The target is a DUF3800 domain-containing protein from Sphingobacteriaceae.

Target sequence: MSALYDIEKADDGTSYKFTTTSGLVYVAYFTEFILLDVNGEEIQVVSFGFACDRPDETKRHDSRVKLTIIHIVEEFFATQSDEALLYMCMDGDGKGRNRYITFGRWFREAGGLLEKYNFASRDPKARFYSSIILSSSNPQKQRMIDAFYYTINYWGL

Starting minibinder sequence: LFEEVIKALKELSKEYRKELRKIIRRARRRGPSSIKSSRTRRKIRFVFRRFFREMFELLNKLF

Co-folded model of the target and the binder:
Amino acid sequence: MSALYDIEKADDGTSYKFTTTSGLVYVAYFTEFILLDVNGEEIQVVSFGFACDRPDETKRHDSRVKLTIIHIVEEFFATQSDEALLYMCMDGDGKGRNRYITFGRWFREAGGLLEKYNFASRDPKARFYSSIILSSSNPQKQRMIDAFYYTINYWGL
Amino acid sequence: LFEEVIKALKELSKEYRKELRKIIRRARRRGPSSIKSSRTRRKIRFVFRRFFREMFELLNKLF
């Protein structure tokens, strides 16, 4: 049996959905985003995130959710290897930090060719957590990493 | 619910791009150093802050 949940593409063509055995519906979404470098030049990235329709009903760790989300990310990079993902978690419900740490652990355990660079907001009134994720072989890797930090720290967050 | 929020995120991203490009284009017409001026940086910062606030408000609807 596959350890992954069955993944279906949503009607918008850029999101992916799956339903757990307990009936929770997850969506993984990809949307366009722009970083700026120090010279004001645009750098195209993809904003990535995932959500559950009933987050209060998660009972305990479902390792198939982890495996399915990681697979969706790996498939994205398999077909779009020169892109970068911007992962942003807000802490409006008080659980953003935990999702951020858990997602980071998943990437370390995977041990693939993807790299992840992290930022956490220092403002206690506006906590959010973000990462840029990209391939080790991305030809614009350092430029994207630099623009991520400049955009987050320098331009607006 | 998910589809409506995702569509709204895409439209917000398009609006943000258009506004950002206008600021940069006007600054470049004044000269290449104008991109780094404090006035231009403040305008760019305002756009990013508004965009992120609105984006986070939309994402809150998913949780």

All structures and effects on binding are computed predictions rather than measurements.

## Mutant 1

The starting binder, which serves as the first reference, receives leucine in place of Tyr16, threonine in place of Phe48 and leucine in place of Phe63. The modelled interaction is essentially unchanged. In binder helix 3, Phe48 lies against target Leu36, Thr151 and Trp155, whereas threonine only grazes Trp155. Leu16 in binder helix 1 gains packing with target Phe33, and the binder's terminal residue 63 trades target Ala51 for Asp93. Gains and losses may cancel, and the edits are not kept.

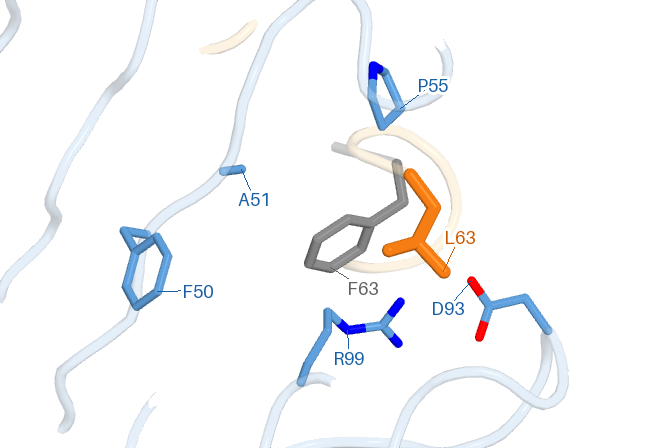
Leucine (orange) in place of binder Phe63 (gray), with target residues including Ala51, Asp93 and Arg99 in blue. In every panel, a dashed line is a polar contact in that particular model; a bond that most other predictions lack is treated as absent in the text.

## Mutant 2

Asparagine in place of Glu3, in binder helix 1, has no appreciable effect on predicted binding. The glutamate rests against target Asp11, bringing two negative charges together. The neutral amide removes that pairing but finds no stable contact of its own, so any relief may be offset by lost packing. The reference stays the same.

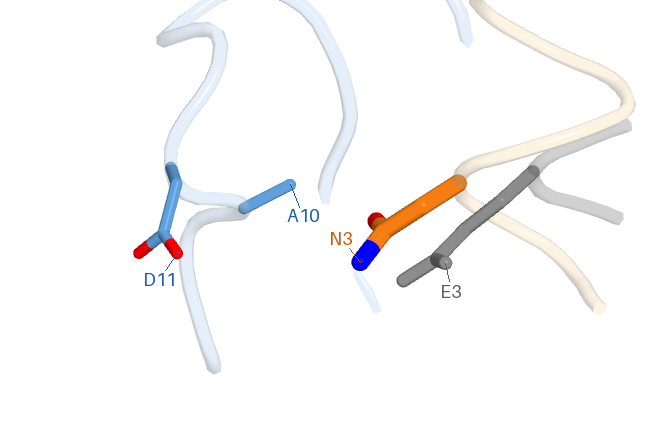
Asparagine in place of binder Glu3, with target Ala10 and Asp11.

## Mutant 3

With threonine in place of Ile6 and glutamate in place of Leu62, the binder's modelled interaction holds steady. Ile6 in helix 1 contacts target Tyr29, while the smaller threonine only skims target Thr14, Ser15 and Tyr29. In helix 3, the glutamate gives up leucine's contact with target Ala51. New hydrogen bonds elsewhere, to target Asn39 and Tyr154, may compensate. The mutant is set aside.

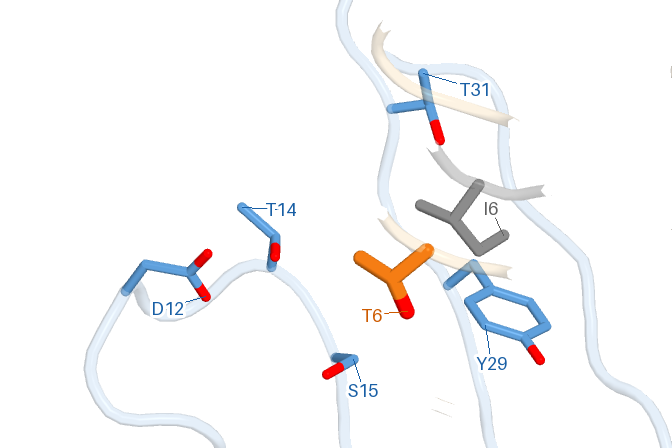
Threonine in place of binder Ile6, with target Thr14, Ser15 and Tyr29.

## Mutant 4

Tyrosine in place of Arg49, in binder helix 3, leaves predicted binding about where it was. The arginine's hydrogen bond to the backbone of target Gly156 gives way to a contact between the tyrosine and target Ala126. Binder Arg45 gains packing with target Tyr154, while binder Arg41 and Ile44 lose theirs with target Trp155. The exchange appears even and is not adopted.

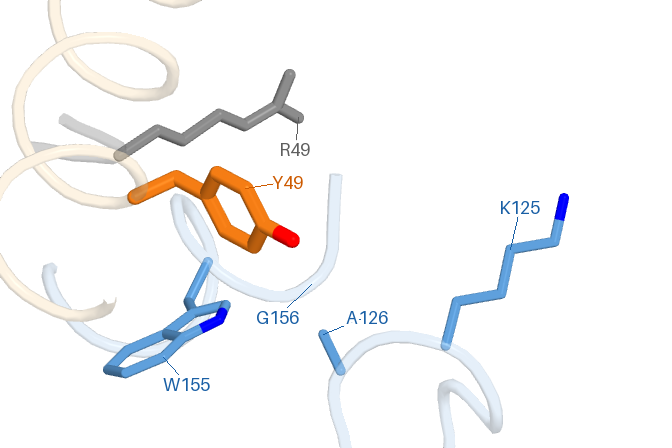
Tyrosine in place of binder Arg49, with target Ala126, Trp155 and Gly156.

## Mutant 5

Glutamate in place of binder Arg49 is predicted neither to boost nor to diminish binding. The carboxylate cannot donate arginine's hydrogen bond to target Gly156 and has no lasting partner, and binder Arg41 and Ile44 again part from target Trp155. Tolerance of a charge reversal suggests that position 49 contributes little. Arginine remains in the reference.

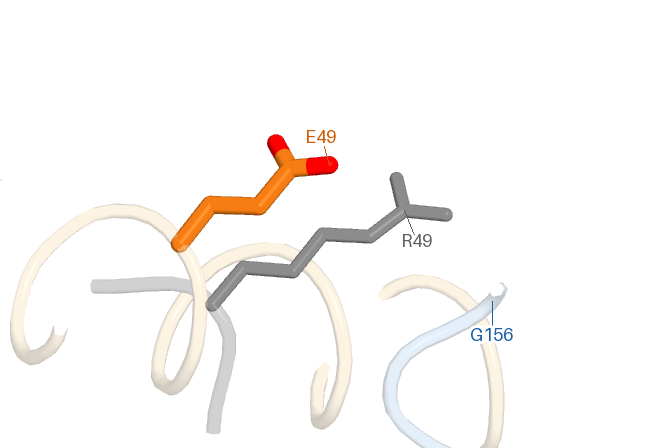
Glutamate in place of binder Arg49, with target Gly156.

## Mutant 6

With asparagine in place of Phe48 in binder helix 3, the modelled interaction gets much stronger. The phenyl ring offers nonpolar contact to target Leu36, Thr151 and Trp155. Asparagine instead engages the target's C-terminal end, hydrogen-bonding to the Gly156 backbone and resting against Leu157, while binder Arg45 moves from target Trp155 to Gly156.

A short amide is well suited to pairing with exposed backbone, which plausibly explains the gain. Merely removing the ring may not suffice, since threonine made no such bond in mutant 1, albeit alongside other edits. The improvement comes despite a lost salt bridge between binder Arg17 and target Glu32. This mutant becomes the reference.

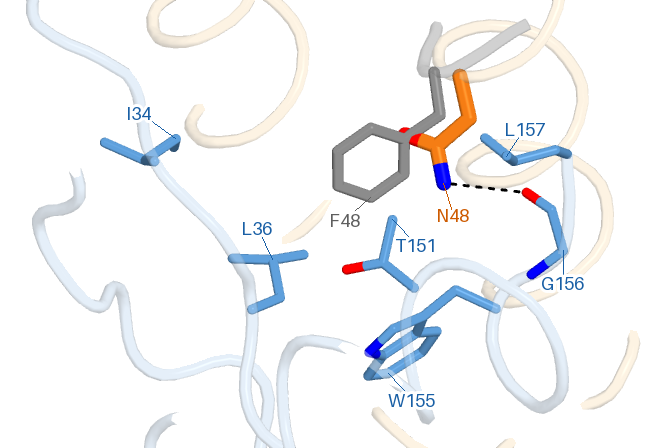
Asparagine in place of binder Phe48, with target Leu36, Thr151, Trp155, Gly156 and Leu157.

## Mutant 7

Methionine in place of Leu59, in binder helix 3, makes little difference to computed binding. Leucine sits against target Tyr29, whereas the longer, more flexible methionine brushes both Tyr29 and target Met88. The site seems to accept either hydrophobic side chain, and leucine is retained.

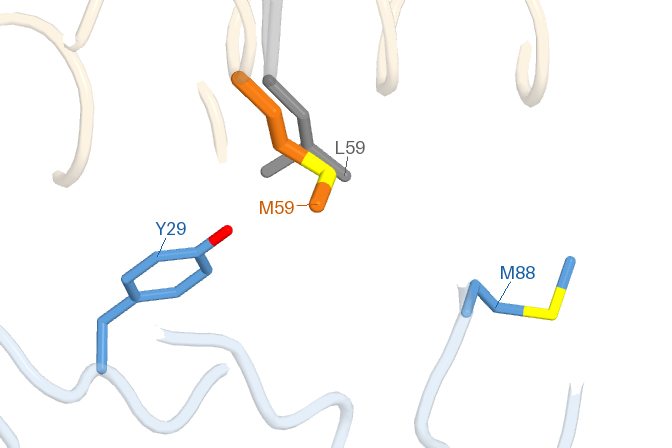
Methionine in place of binder Leu59, with target Tyr29 and Met88.

## Mutant 8

Methionine in place of binder Leu9, together with glycine in place of binder Phe56, is predicted to diminish binding. Position 9 in helix 1 keeps its contact with target Tyr29. In helix 3, Phe56 covers a hydrophobic patch formed by target Met88, Met90 and Phe128, of which glycine only just reaches Met90. Glycine also tends to destabilize helices, making it the likelier cause, although the edits are not separated here. Both are dropped.

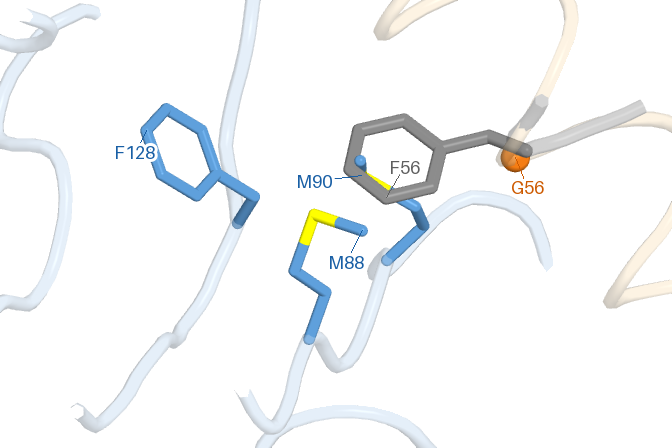
Glycine in place of binder Phe56, with target Met88, Met90 and Phe128.

## Mutant 9

The binder takes phenylalanine in place of Tyr16, tyrosine in place of Phe52 and leucine in place of Phe56. The modelled interaction gets much weaker. Position 16 still meets target Phe33 and Ile34, but helix 3 rearranges its contacts. Binder residue 52 leaves target Phe33 and Leu157 for Met90 and Phe128, keeping Met88, while binder Leu56 holds only Met90 of the patch that phenylalanine covered.

An added hydroxyl may be poorly accommodated in these nonpolar surroundings, and leucine offers less surface than a ring. No single edit can be assigned the loss, and none is carried forward.

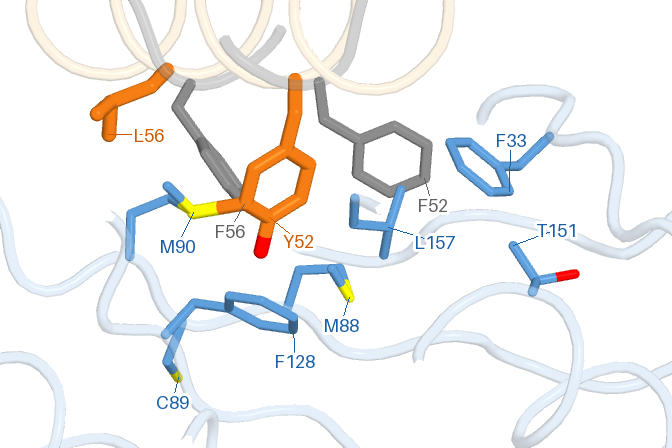
Tyrosine in place of binder Phe52 and leucine in place of binder Phe56, with target Phe33, Met88, Met90, Phe128 and Leu157.

## Mutant 10

Leucine in place of Phe63, at the binder's C terminus, is predicted to boost binding. Phenylalanine contacts target Ala51 and Arg99, whereas leucine settles against target Met90, Gly92 and Asp93, and binder Asn60 also reaches Met90. The smaller side chain may let the end of the binder fit this surface more closely. The same edit brought no net gain in mutant 1, so its value appears to depend on the surrounding sequence. Leu63 joins Asn48 in the reference.

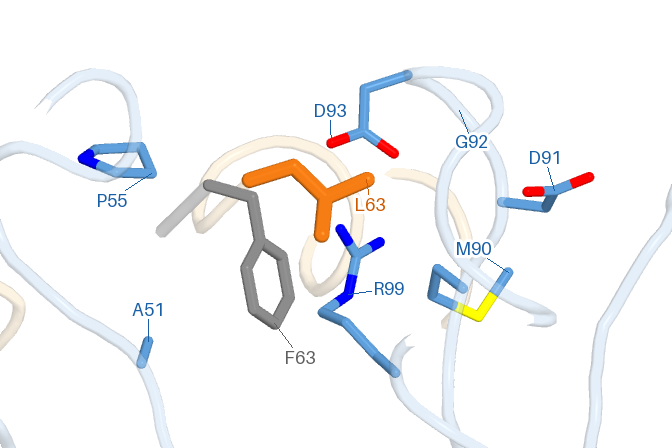
Leucine in place of binder Phe63, with target Ala51, Met90, Gly92, Asp93 and Arg99.

## Mutant 11

This binder combines asparagine in place of Glu3, threonine in place of Ile6 and leucine in place of Met55. The modelled interaction gets stronger, and the binder shifts on the target. Binder Thr6 forms a hydrogen bond with target Ser15, replacing isoleucine's contact with target Tyr29. That tyrosine is now met by Leu55 of binder helix 3, where methionine had faced target Phe33 and Met88. Binder Asn3 has no persistent partner, and binder Phe2 moves from target Val27, Ala51 and Cys52 to the loop residues Glu8, Lys9 and Ala10.

The edits at positions 3 and 6 gave no gain in mutants 2 and 3, which points tentatively to Leu55 or to the combination in this background. All three enter the reference.

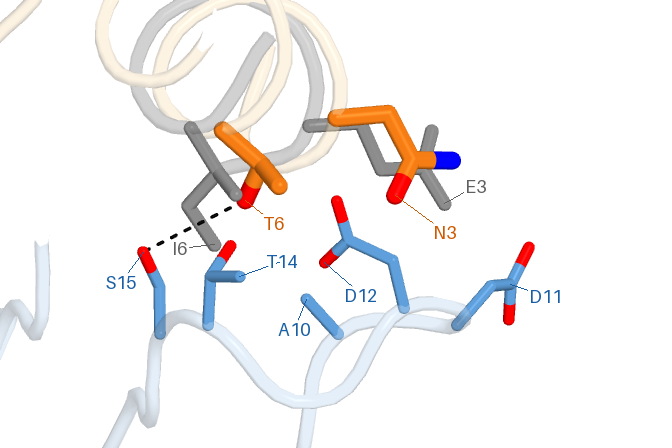
Threonine in place of binder Ile6 and asparagine in place of binder Glu3, with target Ala10, Asp11 and Ser15, the previous binder overlaid on the new pose.

## Mutant 12

Lysine in place of binder Arg41 and phenylalanine in place of binder Leu63 leave predicted binding level. In helix 3, lysine keeps arginine's contact with target Tyr154 but loses Trp155. In the shifted pose, binder Leu63 lies on target Val27, Ala51 and Asp53, and phenylalanine extends this to Val25 and Cys52. Leucine's earlier advantage may not apply at this site, or the two edits may offset each other. The reference is unchanged.

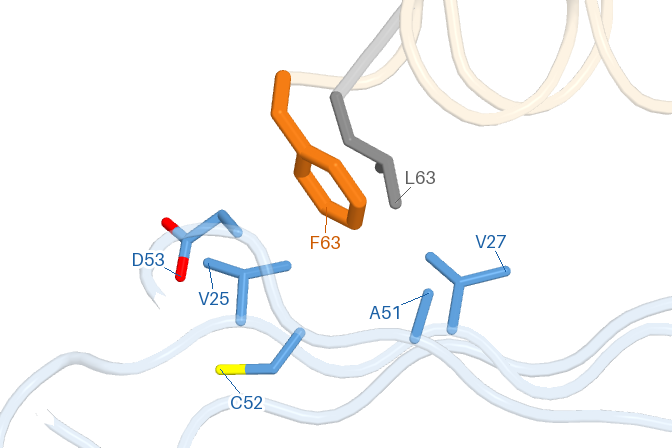
Phenylalanine in place of binder Leu63, with target Val25, Val27, Ala51, Cys52 and Asp53.

## Mutant 13

With methionine in place of binder Arg49, the modelled interaction is much as before. Methionine preserves the packing with target Leu157 but not arginine's hydrogen bond to that residue's backbone. As with tyrosine and glutamate, the result suggests that a hydrogen bond from this position is dispensable. The edit is not retained.

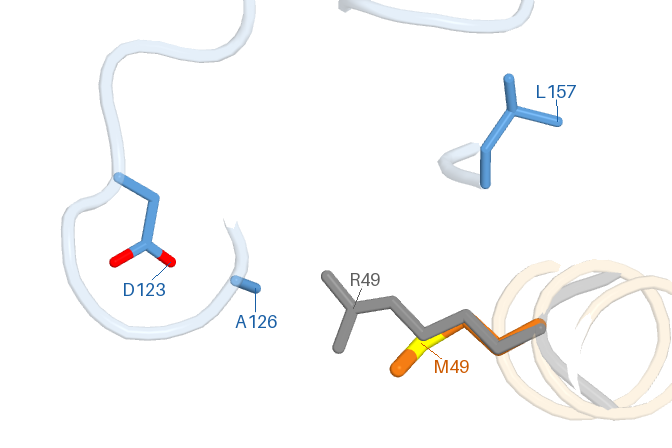
Methionine in place of binder Arg49, with target Asp123, Ala126 and Leu157.

## Mutant 14

Arginine in place of Ile35, in binder helix 2, is predicted to diminish binding. Isoleucine makes only glancing contact with target Trp155, while arginine hydrogen-bonds to the backbone of target Asn39. Elsewhere, binder Leu9 loses its packing with target Tyr29. These contacts do not clearly explain the decline, and the reference keeps isoleucine.

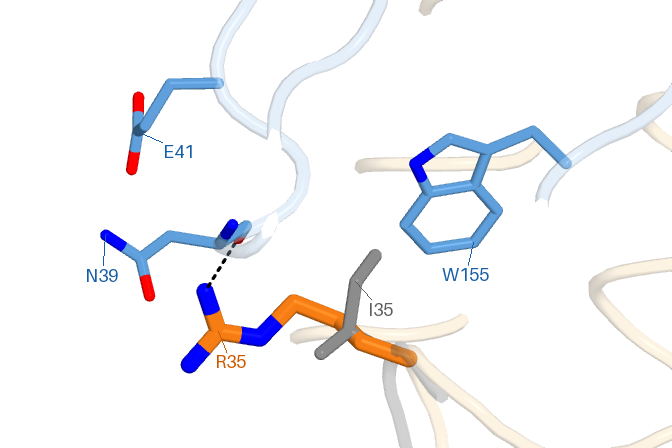
Arginine in place of binder Ile35, with target Asn39, Glu41 and Trp155.

## Mutant 15

Binder helix 1 receives methionine in place of Leu9 and lysine in place of Arg17, a pair predicted to boost binding. Lysine maintains the salt bridge to target Glu32 and the contact with Ile34, and adds packing against Glu32 and a hydrogen bond to target Gln44. Position 9 loosens, exchanging packing with target Tyr29 and a backbone hydrogen bond to target Thr31 for faint contacts. Binder Asn3 now hydrogen-bonds to both the backbone and side chain of target Asp11.

The richer polar network is a plausible source of the gain, though neither edit is tested alone. Both pass into the reference.

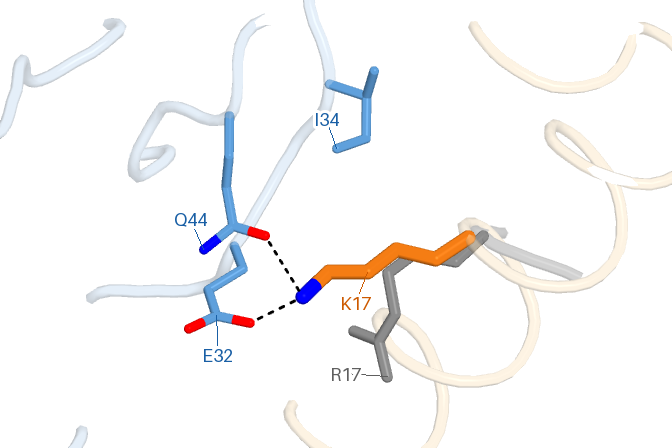
Lysine in place of binder Arg17, with target Glu32, Ile34 and Gln44.

## Mutant 16

Valine in place of Ile24, in binder helix 1, is about neutral for predicted binding. Isoleucine leans on target Leu36, and valine, one carbon smaller, scarcely reaches Leu36 and target Gly40. This packing appears to be a minor contributor. Isoleucine stays.

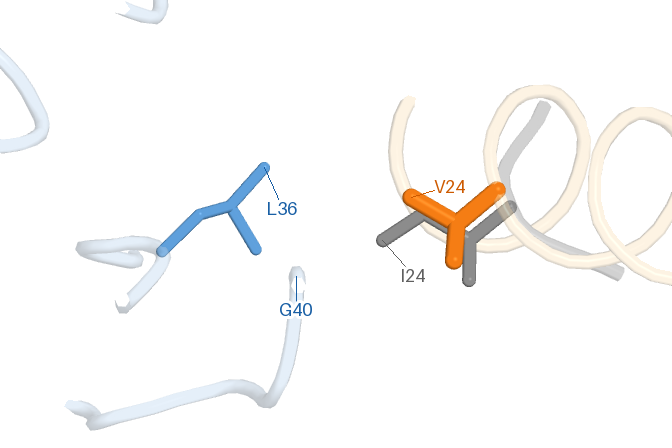
Valine in place of binder Ile24, with target Leu36 and Gly40.

## Mutant 17

The binder is given arginine in place of Asn48, glycine in place of Phe51 and glutamate in place of Leu63. The modelled interaction gets far weaker. The mutant cannot be placed reliably on the target, so only the former contacts can be interpreted. Binder Asn48 bonded to the target Gly156 backbone, binder Phe51 covered target Thr31 and Phe33, and binder Leu63 lay on target Val27, Ala51, Cys52 and Asp53.

Arginine may be too long for the asparagine site, glycine removes a ring from helix 3, and glutamate would bring negative charge to a largely nonpolar patch beside an aspartate. Any of these could contribute, and the edits are discarded.

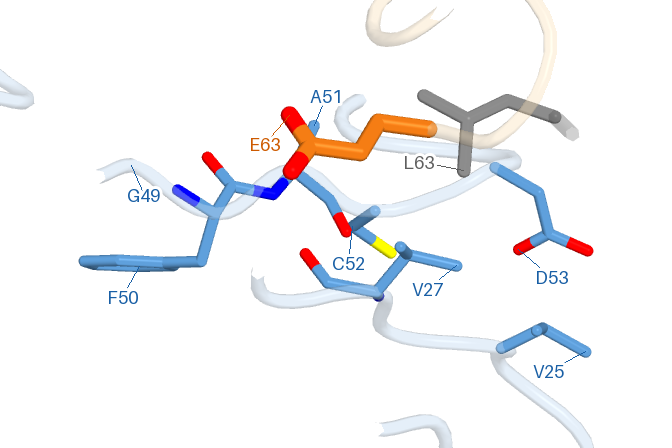
Glutamate in place of binder Leu63, with target Val27, Ala51, Cys52 and Asp53, the mutant overlaid on the reference pose.

## Final design

The best design overall is mutant 15, whose modelled interaction is far stronger than that of the starting binder and whose interface is predicted with confidence. Its accumulated edits give the binder Asn3, Thr6, Met9, Lys17, Asn48, Leu55 and Leu63.

Final sequence: LFNEVTKAMKELSKEYKKELRKIIRRARRRGPSSIKSSRTRRKIRFVNRRFFRELFELLNKLL

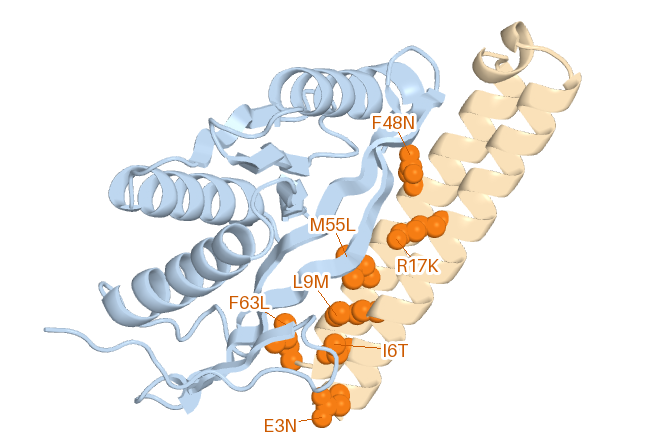
The final complex, with the target in pale blue, the binder in pale orange and side chains that differ from the start as orange spheres.

## What the predictions favor

The clearest preference is for asparagine at binder position 48, where a short amide can pair with the backbone of target Gly156 beside Leu157. Beyond it, the predictions favor a hydrophobic face on helix 3. Binder phenylalanines 51, 52 and 56 cover target Phe33, Met88 and Met90, and binder leucines 55, 59 and 62 cover target Val27, Tyr29 and Ala51. Terminal position 63 suits leucine, although phenylalanine appears acceptable in the final pose.

Along helix 1, the favored design uses small polar side chains at 3 and 6 for target Asp11 and Ser15, and positive charges at 17, 21 and 28 for target Glu32, Glu42 and Glu41. Binder Tyr16 and Leu20 add packing around target Phe33, Ile34 and Leu36. Several of these roles rest on modelled contacts or grouped edits alone.

Binder position 49 tolerates varied chemistry, and 24 and 59 accept the conservative edits tried. The predictions disfavor arginine at 35, as well as combinations that shrink Phe56, add a hydroxyl to Phe52, or remove the Phe51 ring while placing charges at 48 and 63.